The target is Sfp, the 4'-phosphopantetheinyl transferase of Bacillus subtilis.

Target sequence: MKIYGIYMDRPLSQEENERFMSFISPEKREKCRRFYHKEDAHRTLLGDVLVRSVISRQYQLDKSDIRFSTQEYGKPCIPDLPDAHFNISHSGRWVICAFDSQPIGIDIEKTKPISLEIAKRFFSKTEYSDLLAKDKDEQTDYFYHLWSMKESFIKQEGKGLSLPLDSFSVRLHQDGQVSIELPDSHSPCYIKTYEVDPGYKMAVCAAHPDFPEDITMVSYEELL

Starting minibinder: MDIIERFYELKERFFKNPDDPKEVVKIKKELKEILDFIAEHFDDDNDRKLDAAYQALDDGDLEVLFFIVELIIN

Modelled complex:
């Protein structure tokens, strides 16, 4: 399992943008040109190129020769490399991806003030009780821990809206361990949180527990 | 008006009078326009959030809808 992150400490230069655009599909280039925010286009572009760069090195392929498709519920995949599992997430200044030989999900969320009424609508009764048990100054952080952990699981499953958020329960323990309540018939599933930035919450869900201790940071230069 | 500014204007209007049925109908229509714009002009990583937002719109749960859209535009 490998987990990579890009922190967008500055905008892409014109040369960087043109170079990265040259690696992606014509369809993705056109979509990026239609984006309302330049930052959204840069995040999407960096996520695409990051996956291409990692896969290019691992399989000795040219970045531009990697062809993306989507699974039934919209999860991106590489049909020519069915054993190359990956997942992408971005929020604010972060672009992250995870890679594994088995299905993997990753999620990052920029934190902001929440409503407890909204939390009650998304989470299981157990999770909502855990949230209410936190001190008020910790509730926003725990909300986004729950959200990112649950999103990473759903993205690893690849079932989209067919898996309701309130149909399963996750818990972040004081020792940093994560538990998930799953039926006995469900294949083993493991979640780890990463503290990459105080303003963000991040989680990874995988089919095995061999998580790296830290994510690997990647610069714009390393992607060129 | 910028789509982000328009969204926060709608959020302020809704939470000021959440039970006014005439205002809720207007806000729901304007939120659908914002979702359609996001679906065309925002990246694919929001597809699951976008599907959940359309479901919340169909269910008439505007509080959930405002929350999900904020996650997308954040």
């Amino acid at each position: 399992m490998k987990i990579y992150g890009i922190y967008m400490d500055r905008p892409l230069s014109q040369e960087e943008n043109e170079r990265f655009m040259s690696f992606i599909s014509p369809e993705k280039r056109e979509k990026c040109r239609r984006f309302y925010h330049k930052e959204d286009a840069h995040r999407t572009l960096l996520g695409d190129v990051l996956v291409r760069s990692v896969i290019s090195r691992q399989y000795q392929l040219d970045k531009s020769d990697i062809r993306f498709s989507t699974q039934e519920y919209g999860k991106p995949c590489i049909p020519d490399l069915p054993d190359a599992h990956f997942n992408i997430s971005h929020s604010g200044r972060w672009v992250i991806c995870a890679f594994d030989s088995q299905p993997i999900g990753i999620d990052i969320e920029k934190t902001k003030p929440i409503s407890l009424e909204i939390a009650k609508r998304f989470f299981s009764k157990t999770e909502y009780s855990d949230l209410l048990a936190k001190d008020k100054d910790e509730q926003t952080d725990y909300f986004y821990h729950l959200w990112s952990m649950k999103e990473s699981f759903i993205k690893q499953e690849g079932k989209g809206l067919s898996l309701p958020l309130d149909s399963f329960s996750v818990r972040l323990h004081q020792d940093g361990q994560v538990s998930i309540e799953l039926p006995d018939s469900h294949s083993p599933c493991y979640i780890k949180t990463y503290e990459v930035d105080p303003g963000y919450k991040m989680a990874v869900c995988a089919a095995h527990p061999d998580f790296p201790e830290d994510i690997t940071m990647v610069s714009y230069e390393e992607l060129l | 008006m910028d789509i982000i500014e328009r969204f926060y204007e709608l959020k302020e209007r809704f939470f000021k009078n959440p039970d006014d049925p005439k205002e809720v109908v207007k806000i729901k229509k304007e939120l659908k326009e914002i979702l359609d714009f996001i679906a065309e002009h925002f990246d694919d990583d929001n597809d699951r959030k976008l599907d959940a937002a359309y479901q919340a719109l169909d269910d008439g749960d505007l509080e959930v809808l405002f929350f999900i859209v904020e996650l997308i535009i954040n």

Every structure and every effect on binding described here is computed, not measured.

Step 1 makes D45Q in helix 3 of the binder, and binding is predicted to improve. The aspartate hydrogen-bonds to target H90 and rests against it, while the glutamine keeps only the packing. The binder also shifts, bringing its R48 against target L161. Shedding a negative charge may suit a site that includes the target's acidic D40, E109 and E151. This variant becomes the baseline, the design on which further mutations are made and judged.

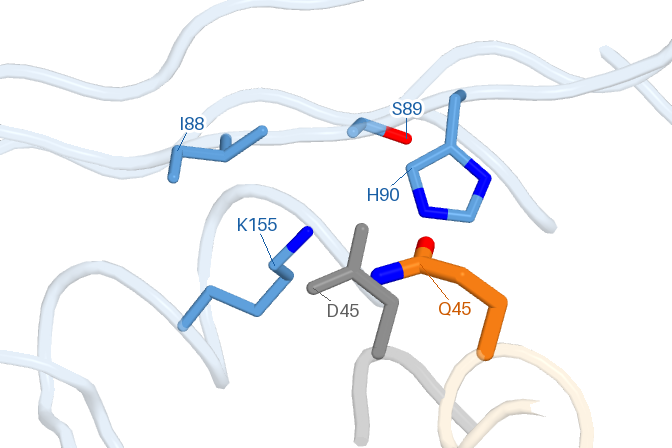
D45Q, with the old side chain in gray, the new one in orange, and target I88, S89, H90 and K155 in blue. These views use one predicted model apiece and draw its polar contacts as dashes; the text follows the consensus of the predictions, so the two can differ.

In step 2, the Y8L and Q55E changes seem to do nothing for predicted binding. Position 8, in helix 1, has no lasting contact with the target as either residue. Position 55, in helix 3, only grazes target R121, even with a complementary charge. Neither mutation is kept.

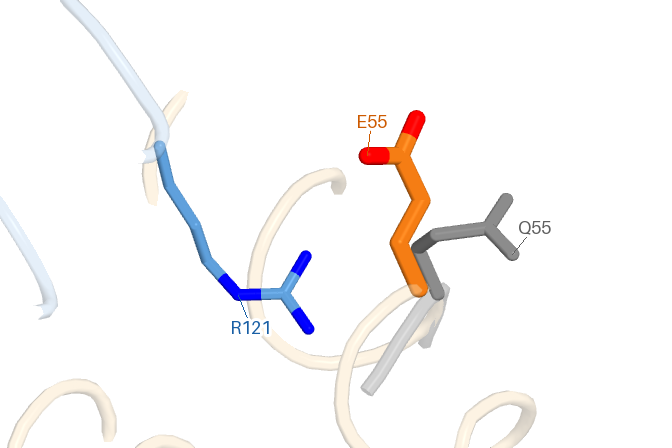
Q55E beside target R121.

Step 3 compares A52W, in helix 3, with the baseline, and the computed outcome is flat. Alanine touches only target F122, whereas tryptophan also reaches target W147, E151, L161 and L165. However, binder R48 loses its hydrogen bond to the backbone of target G160, which may offset the wider contact. Alanine stays.

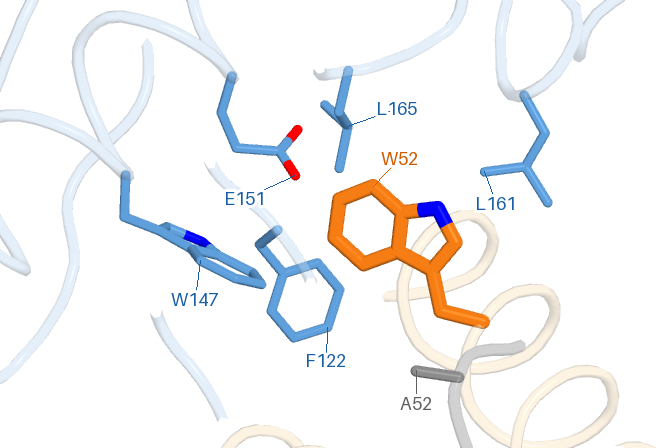
A52W among target F122, W147, E151, L161 and L165.

Step 4 is H41Y, in helix 2, and the prediction is weaker binding. Tyrosine preserves the main-chain hydrogen bond with target Y36 but gives up histidine's bond to the backbone of target R34. Contacts also change farther away, with binder D51 leaving target L161, so the cause is hard to assign. The mutation is dropped.

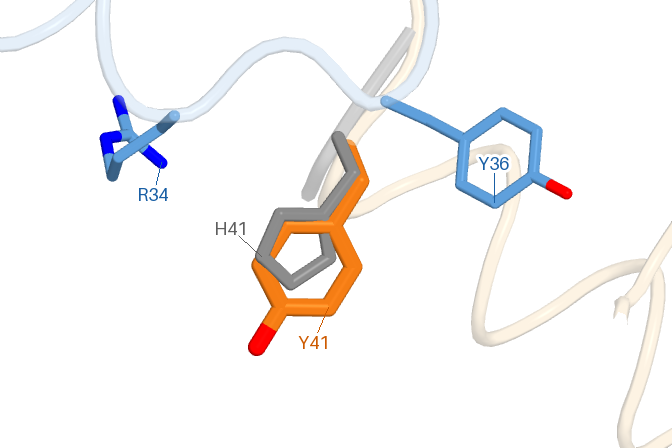
H41Y with target R34 and Y36.

For the A52Y and F67S variant of step 5, modelled binding improves. Tyrosine 52 lies against target F122 and L165 and hydrogen-bonds to the latter's backbone, using its ability to make both nonpolar and polar contacts. In helix 4, serine 67 retains phenylalanine's contact with target I118 but not those with I114 and S115. Binder I68 and L71 now reach target F122 and I118, respectively, perhaps because the smaller residue lets the helix settle. Either mutation could be responsible, and both enter the baseline.

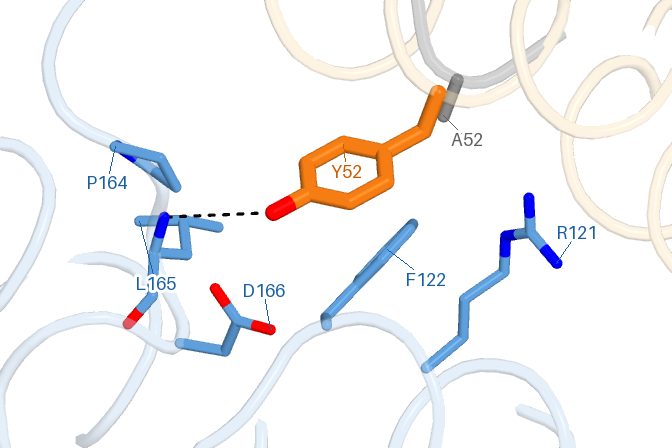
A52Y with target R121, F122, P164, L165 and D166.

The K49R and D61E changes of step 6 appear to leave predicted binding where it was. In helix 3, arginine reproduces lysine's salt bridge to target E109 and its packing against target W147. In the following loop, glutamate pairs with target R121 just as aspartate does. The same charges find the same partners, and the baseline stands.

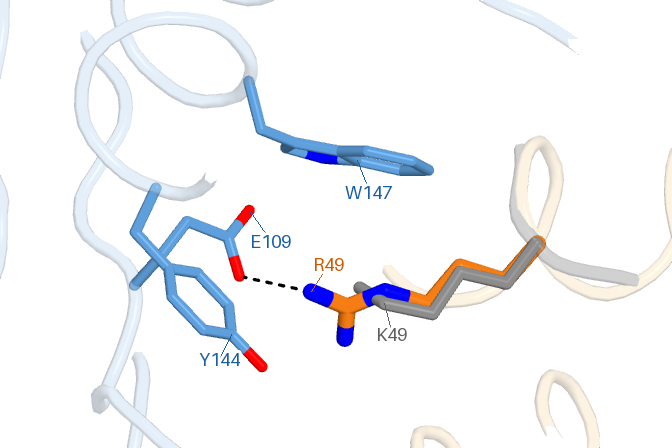
K49R with target E109, Y144 and W147.

Step 7 sets F37V with D59E against the baseline, and computed binding is level. Valine in helix 2 loses the phenylalanine's contact with target Y36, while glutamate in helix 3 maintains the salt bridge to target R121. The ring at position 37 may be dispensable, although a paired test can hide opposing effects. Neither mutation is adopted.

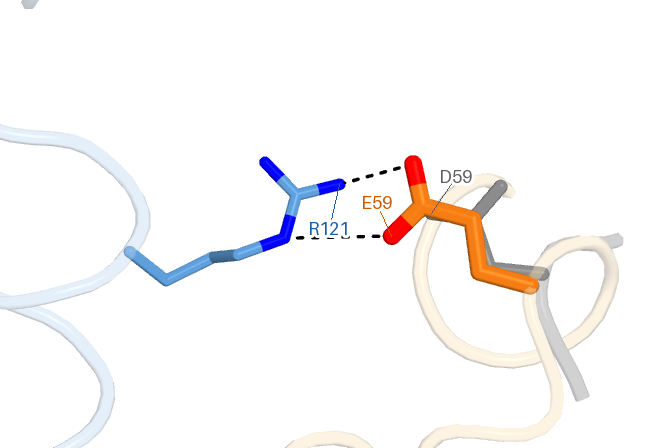
D59E beside target R121.

Step 8 tries Q55Y, and the predicted verdict is worse. Like glutamine, tyrosine merely brushes target R121, so its own contacts do not explain the result. Elsewhere, binder D43 loses its hydrogen bond to target H90, and binder R48 its packing against target E151. Glutamine remains.

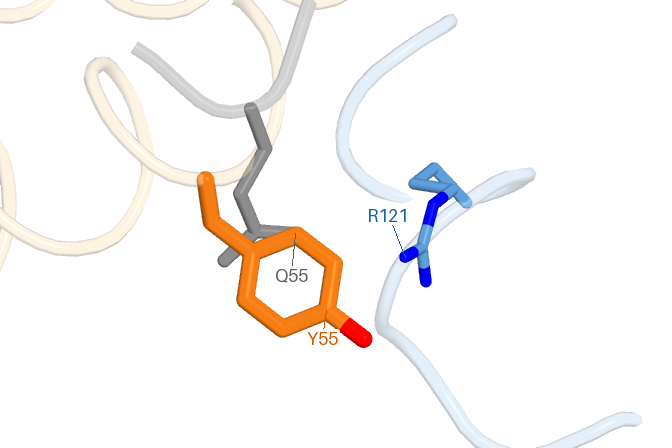
Q55Y beside target R121.

For the I68F variant of step 9, binding is expected to persist unchanged. Both side chains sit against target I118 and F122 from helix 4, and the ring extends to target W147 as well. This hydrophobic patch seems to accept a larger residue without rewarding it, and the baseline keeps isoleucine.

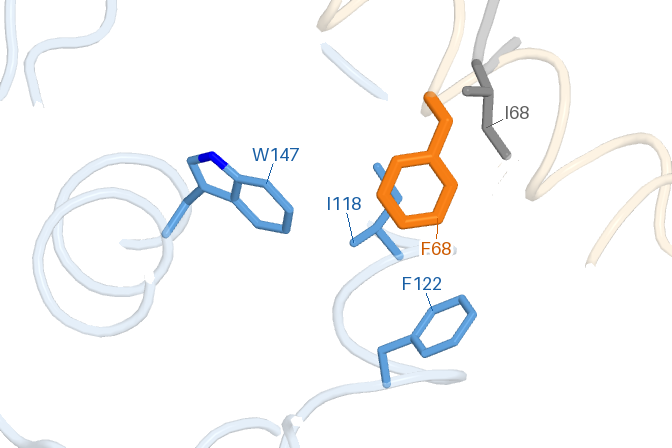
I68F with target I118, F122 and W147.

In step 10, the helix 3 changes Q45S and D47M seem to have no effect on modelled binding. In the current baseline, glutamine 45 packs against target S89 and H90 and hydrogen-bonds to both, whereas serine hardly reaches H90. Position 47 only skims target L161 before and after. The glutamine's particular contacts may therefore matter less than its lack of charge. Both mutations are set aside.

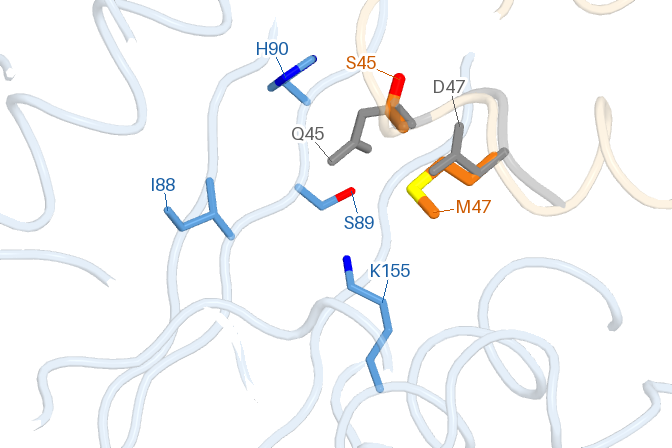
Q45S and D47M, with target I88, S89, H90 and K155.

Step 11 weighs I4V plus H41Y against the baseline, with a neutral computed outcome. Valine in helix 1 draws back from target Y36, while binder M1 gains contact with that residue. Tyrosine 41 again lacks the bond to the backbone of target R34, this time with no net cost, which suggests that the bond is not essential. The pair is not carried forward.

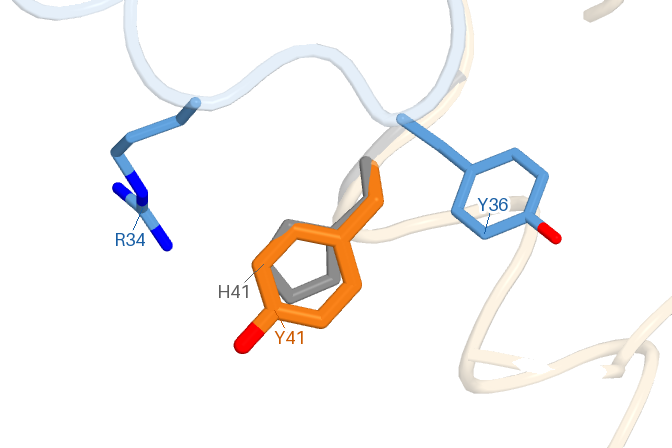
H41Y next to target R34 and Y36.

Step 12 brings Q45Y and A56Q to helix 3, and the prediction is no difference. Tyrosine trades glutamine's hydrogen bonds for packing against target T44, I88 and H90. Glutamine 56 remains at the fringe, close to target R121 and F122. Position 45 appears to tolerate another uncharged residue, but the baseline is unchanged.

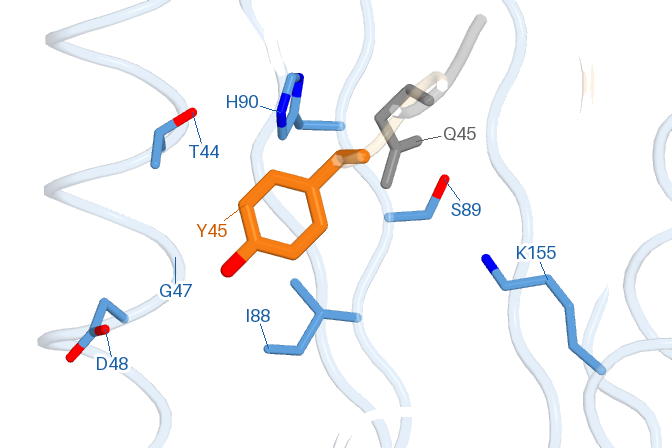
Q45Y among target residues including T44, I88, S89 and H90.

For the I4V and N46Y variant of step 13, predicted binding improves slightly. Valine again loosens the contact with target Y36. In helix 3, tyrosine 46 just reaches target D40, where asparagine has no stable partner. Binder D43 gains a hydrogen bond to target T44, and binder Y52 meets target W147 but loses its bond to the target's L165 backbone. These exchanges do not clearly explain the small gain or assign it to one mutation. Both join the baseline.

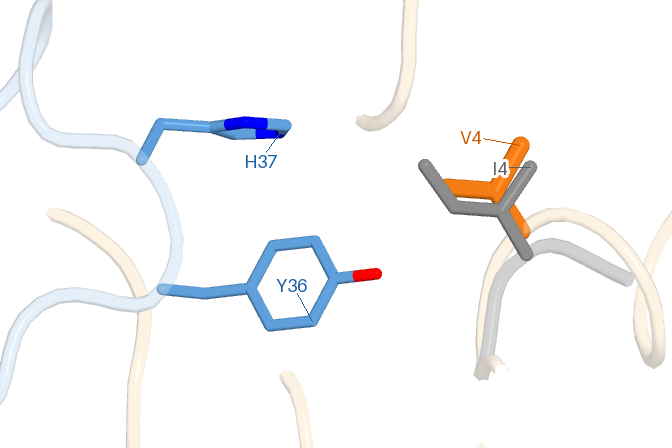
I4V with target Y36 and H37.

The I68L change of step 14 seems neither to help nor to hurt in the prediction. Leucine covers target I118 and F122 as isoleucine does. Together with the phenylalanine result, this suggests that the patch accepts hydrophobic side chains of several shapes. Isoleucine is retained.

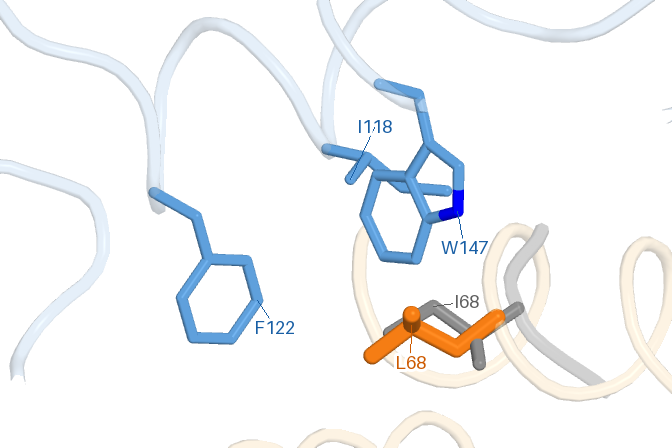
I68L with target I118, F122 and W147.

Step 15 compares K22E plus S67K with the baseline, and the computed outcome is negative. Position 22, in helix 2, makes no persistent contact either way. Lysine 67 exchanges serine's contact with target I118 for one with S115 and a salt bridge to E117. Meanwhile, binder D44 loses its salt bridge to target K31, and binder Q45 its packing against target H90. The long side chain may disturb the overall fit, although the charge reversal at position 22 could also contribute. Both are discarded.

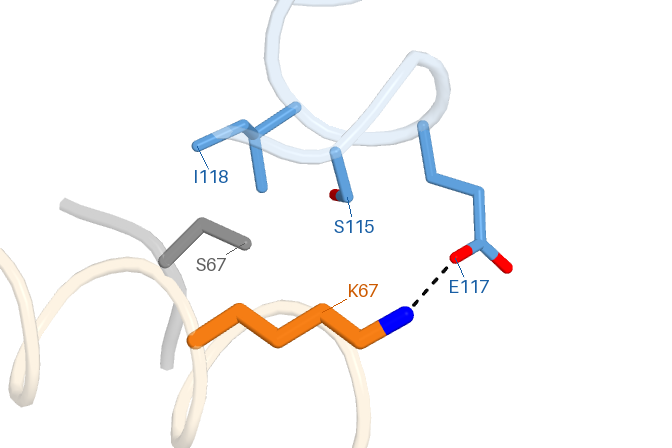
S67K with target S115, E117 and I118.

Step 16 combines Q55E and I68L, and the predicted verdict is worse. Glutamate now forms a salt bridge with target R121, and leucine keeps the contacts with target I118 and F122. Yet binder D44 loses its bridge to target K31, and binder Q45 its hold on target H90. Since I68L alone is neutral, suspicion falls on Q55E in this setting, though it was tolerated in step 2. The baseline takes neither.

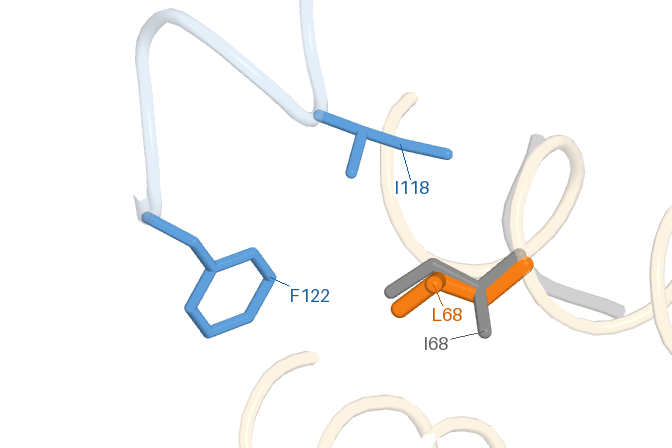
I68L against target I118 and F122.

For the D2Y and Q45N variant of step 17, binding is predicted to stay about the same. Near the binder's N terminus, tyrosine forfeits aspartate's hydrogen bond to target Y36, while asparagine 45 leaves target H90 and only grazes G74. New backbone hydrogen bonds, from binder M1 to target Y36 and from binder A39 and E40 to target K31, may compensate. Neither mutation is kept.

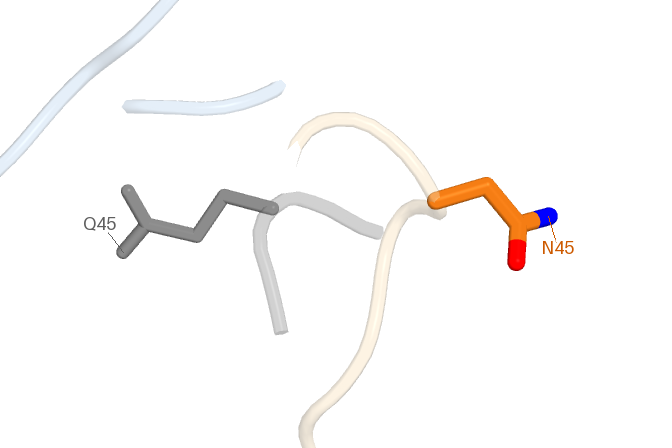
Q45N, with the old binder superimposed on the new pose.

In step 18, the binder's helix 2 changes K28R and H41Y seem to do nothing for computed binding. Position 28 has no consistent partner as either residue. Tyrosine 41 keeps the main-chain bond with target Y36 and adds packing against target R34 and Y36. Binder D43 loses its bond to target T44 and binder D44 its bridge to target K31, possibly cancelling any benefit. The baseline holds.

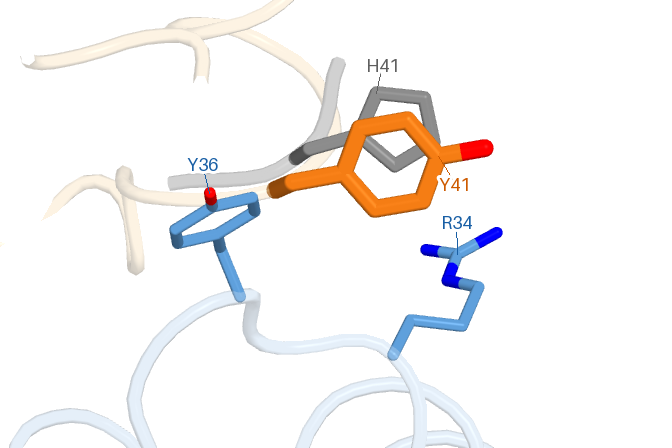
H41Y alongside target R34 and Y36.

The best design is the baseline from step 13, carrying I4V, D45Q, N46Y, A52Y and F67S. It is predicted to bind far better than the starting design, with moderate confidence in the modelled interface.

Final sequence: MDIVERFYELKERFFKNPDDPKEVVKIKKELKEILDFIAEHFDDQYDRKLDYAYQALDDGDLEVLFSIVELIIN

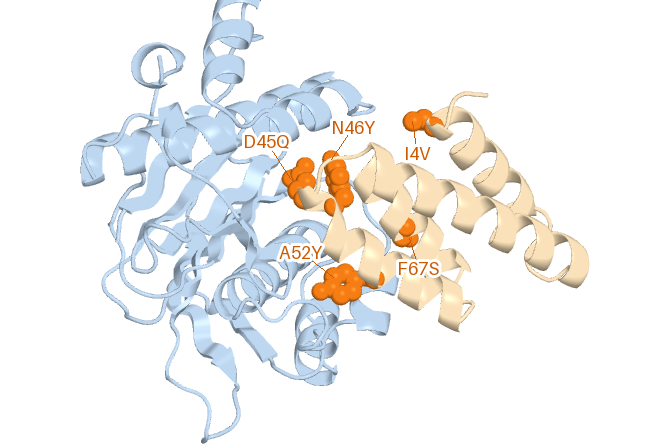
The final complex, with the target in pale blue, the binder in pale orange, and side chains that differ from the start as orange spheres.

Against this target, the predictions favor an uncharged residue at binder position 45, near target H90. Glutamine improves on aspartate, and serine, tyrosine and asparagine each match it in paired tests. They also favor tyrosine at 52, against target F122, W147, L161 and L165, together with a small serine at 67, though the two were never separated. Valine at 4 with tyrosine at 46 adds a little more.

The rest of the modelled interface combines hydrophobic packing with complementary charge. Binder positions 68 and 71 cover the patch around target I118, with isoleucine, leucine or phenylalanine serving about equally at 68. Binder D2, I3, F37, H41 and F42 gather around target Y36, and binder D43 hydrogen-bonds to target T44 and H90. Binder D44, R48, K49 and D59 pair with target K31, E151, E109 and R121, respectively, although no step tests removing these charges.

The predictions argue for keeping glutamine at binder position 55 over tyrosine or glutamate, for keeping histidine at 41, where tyrosine is neutral at best, and for avoiding S67K with K22E. Extra bulk or a new salt bridge is not enough in itself: tryptophan at 52 and phenylalanine at 68 add contacts without a predicted gain, and the new bridges at 55 and 67 appear in designs that lose contacts elsewhere and are expected to bind more weakly.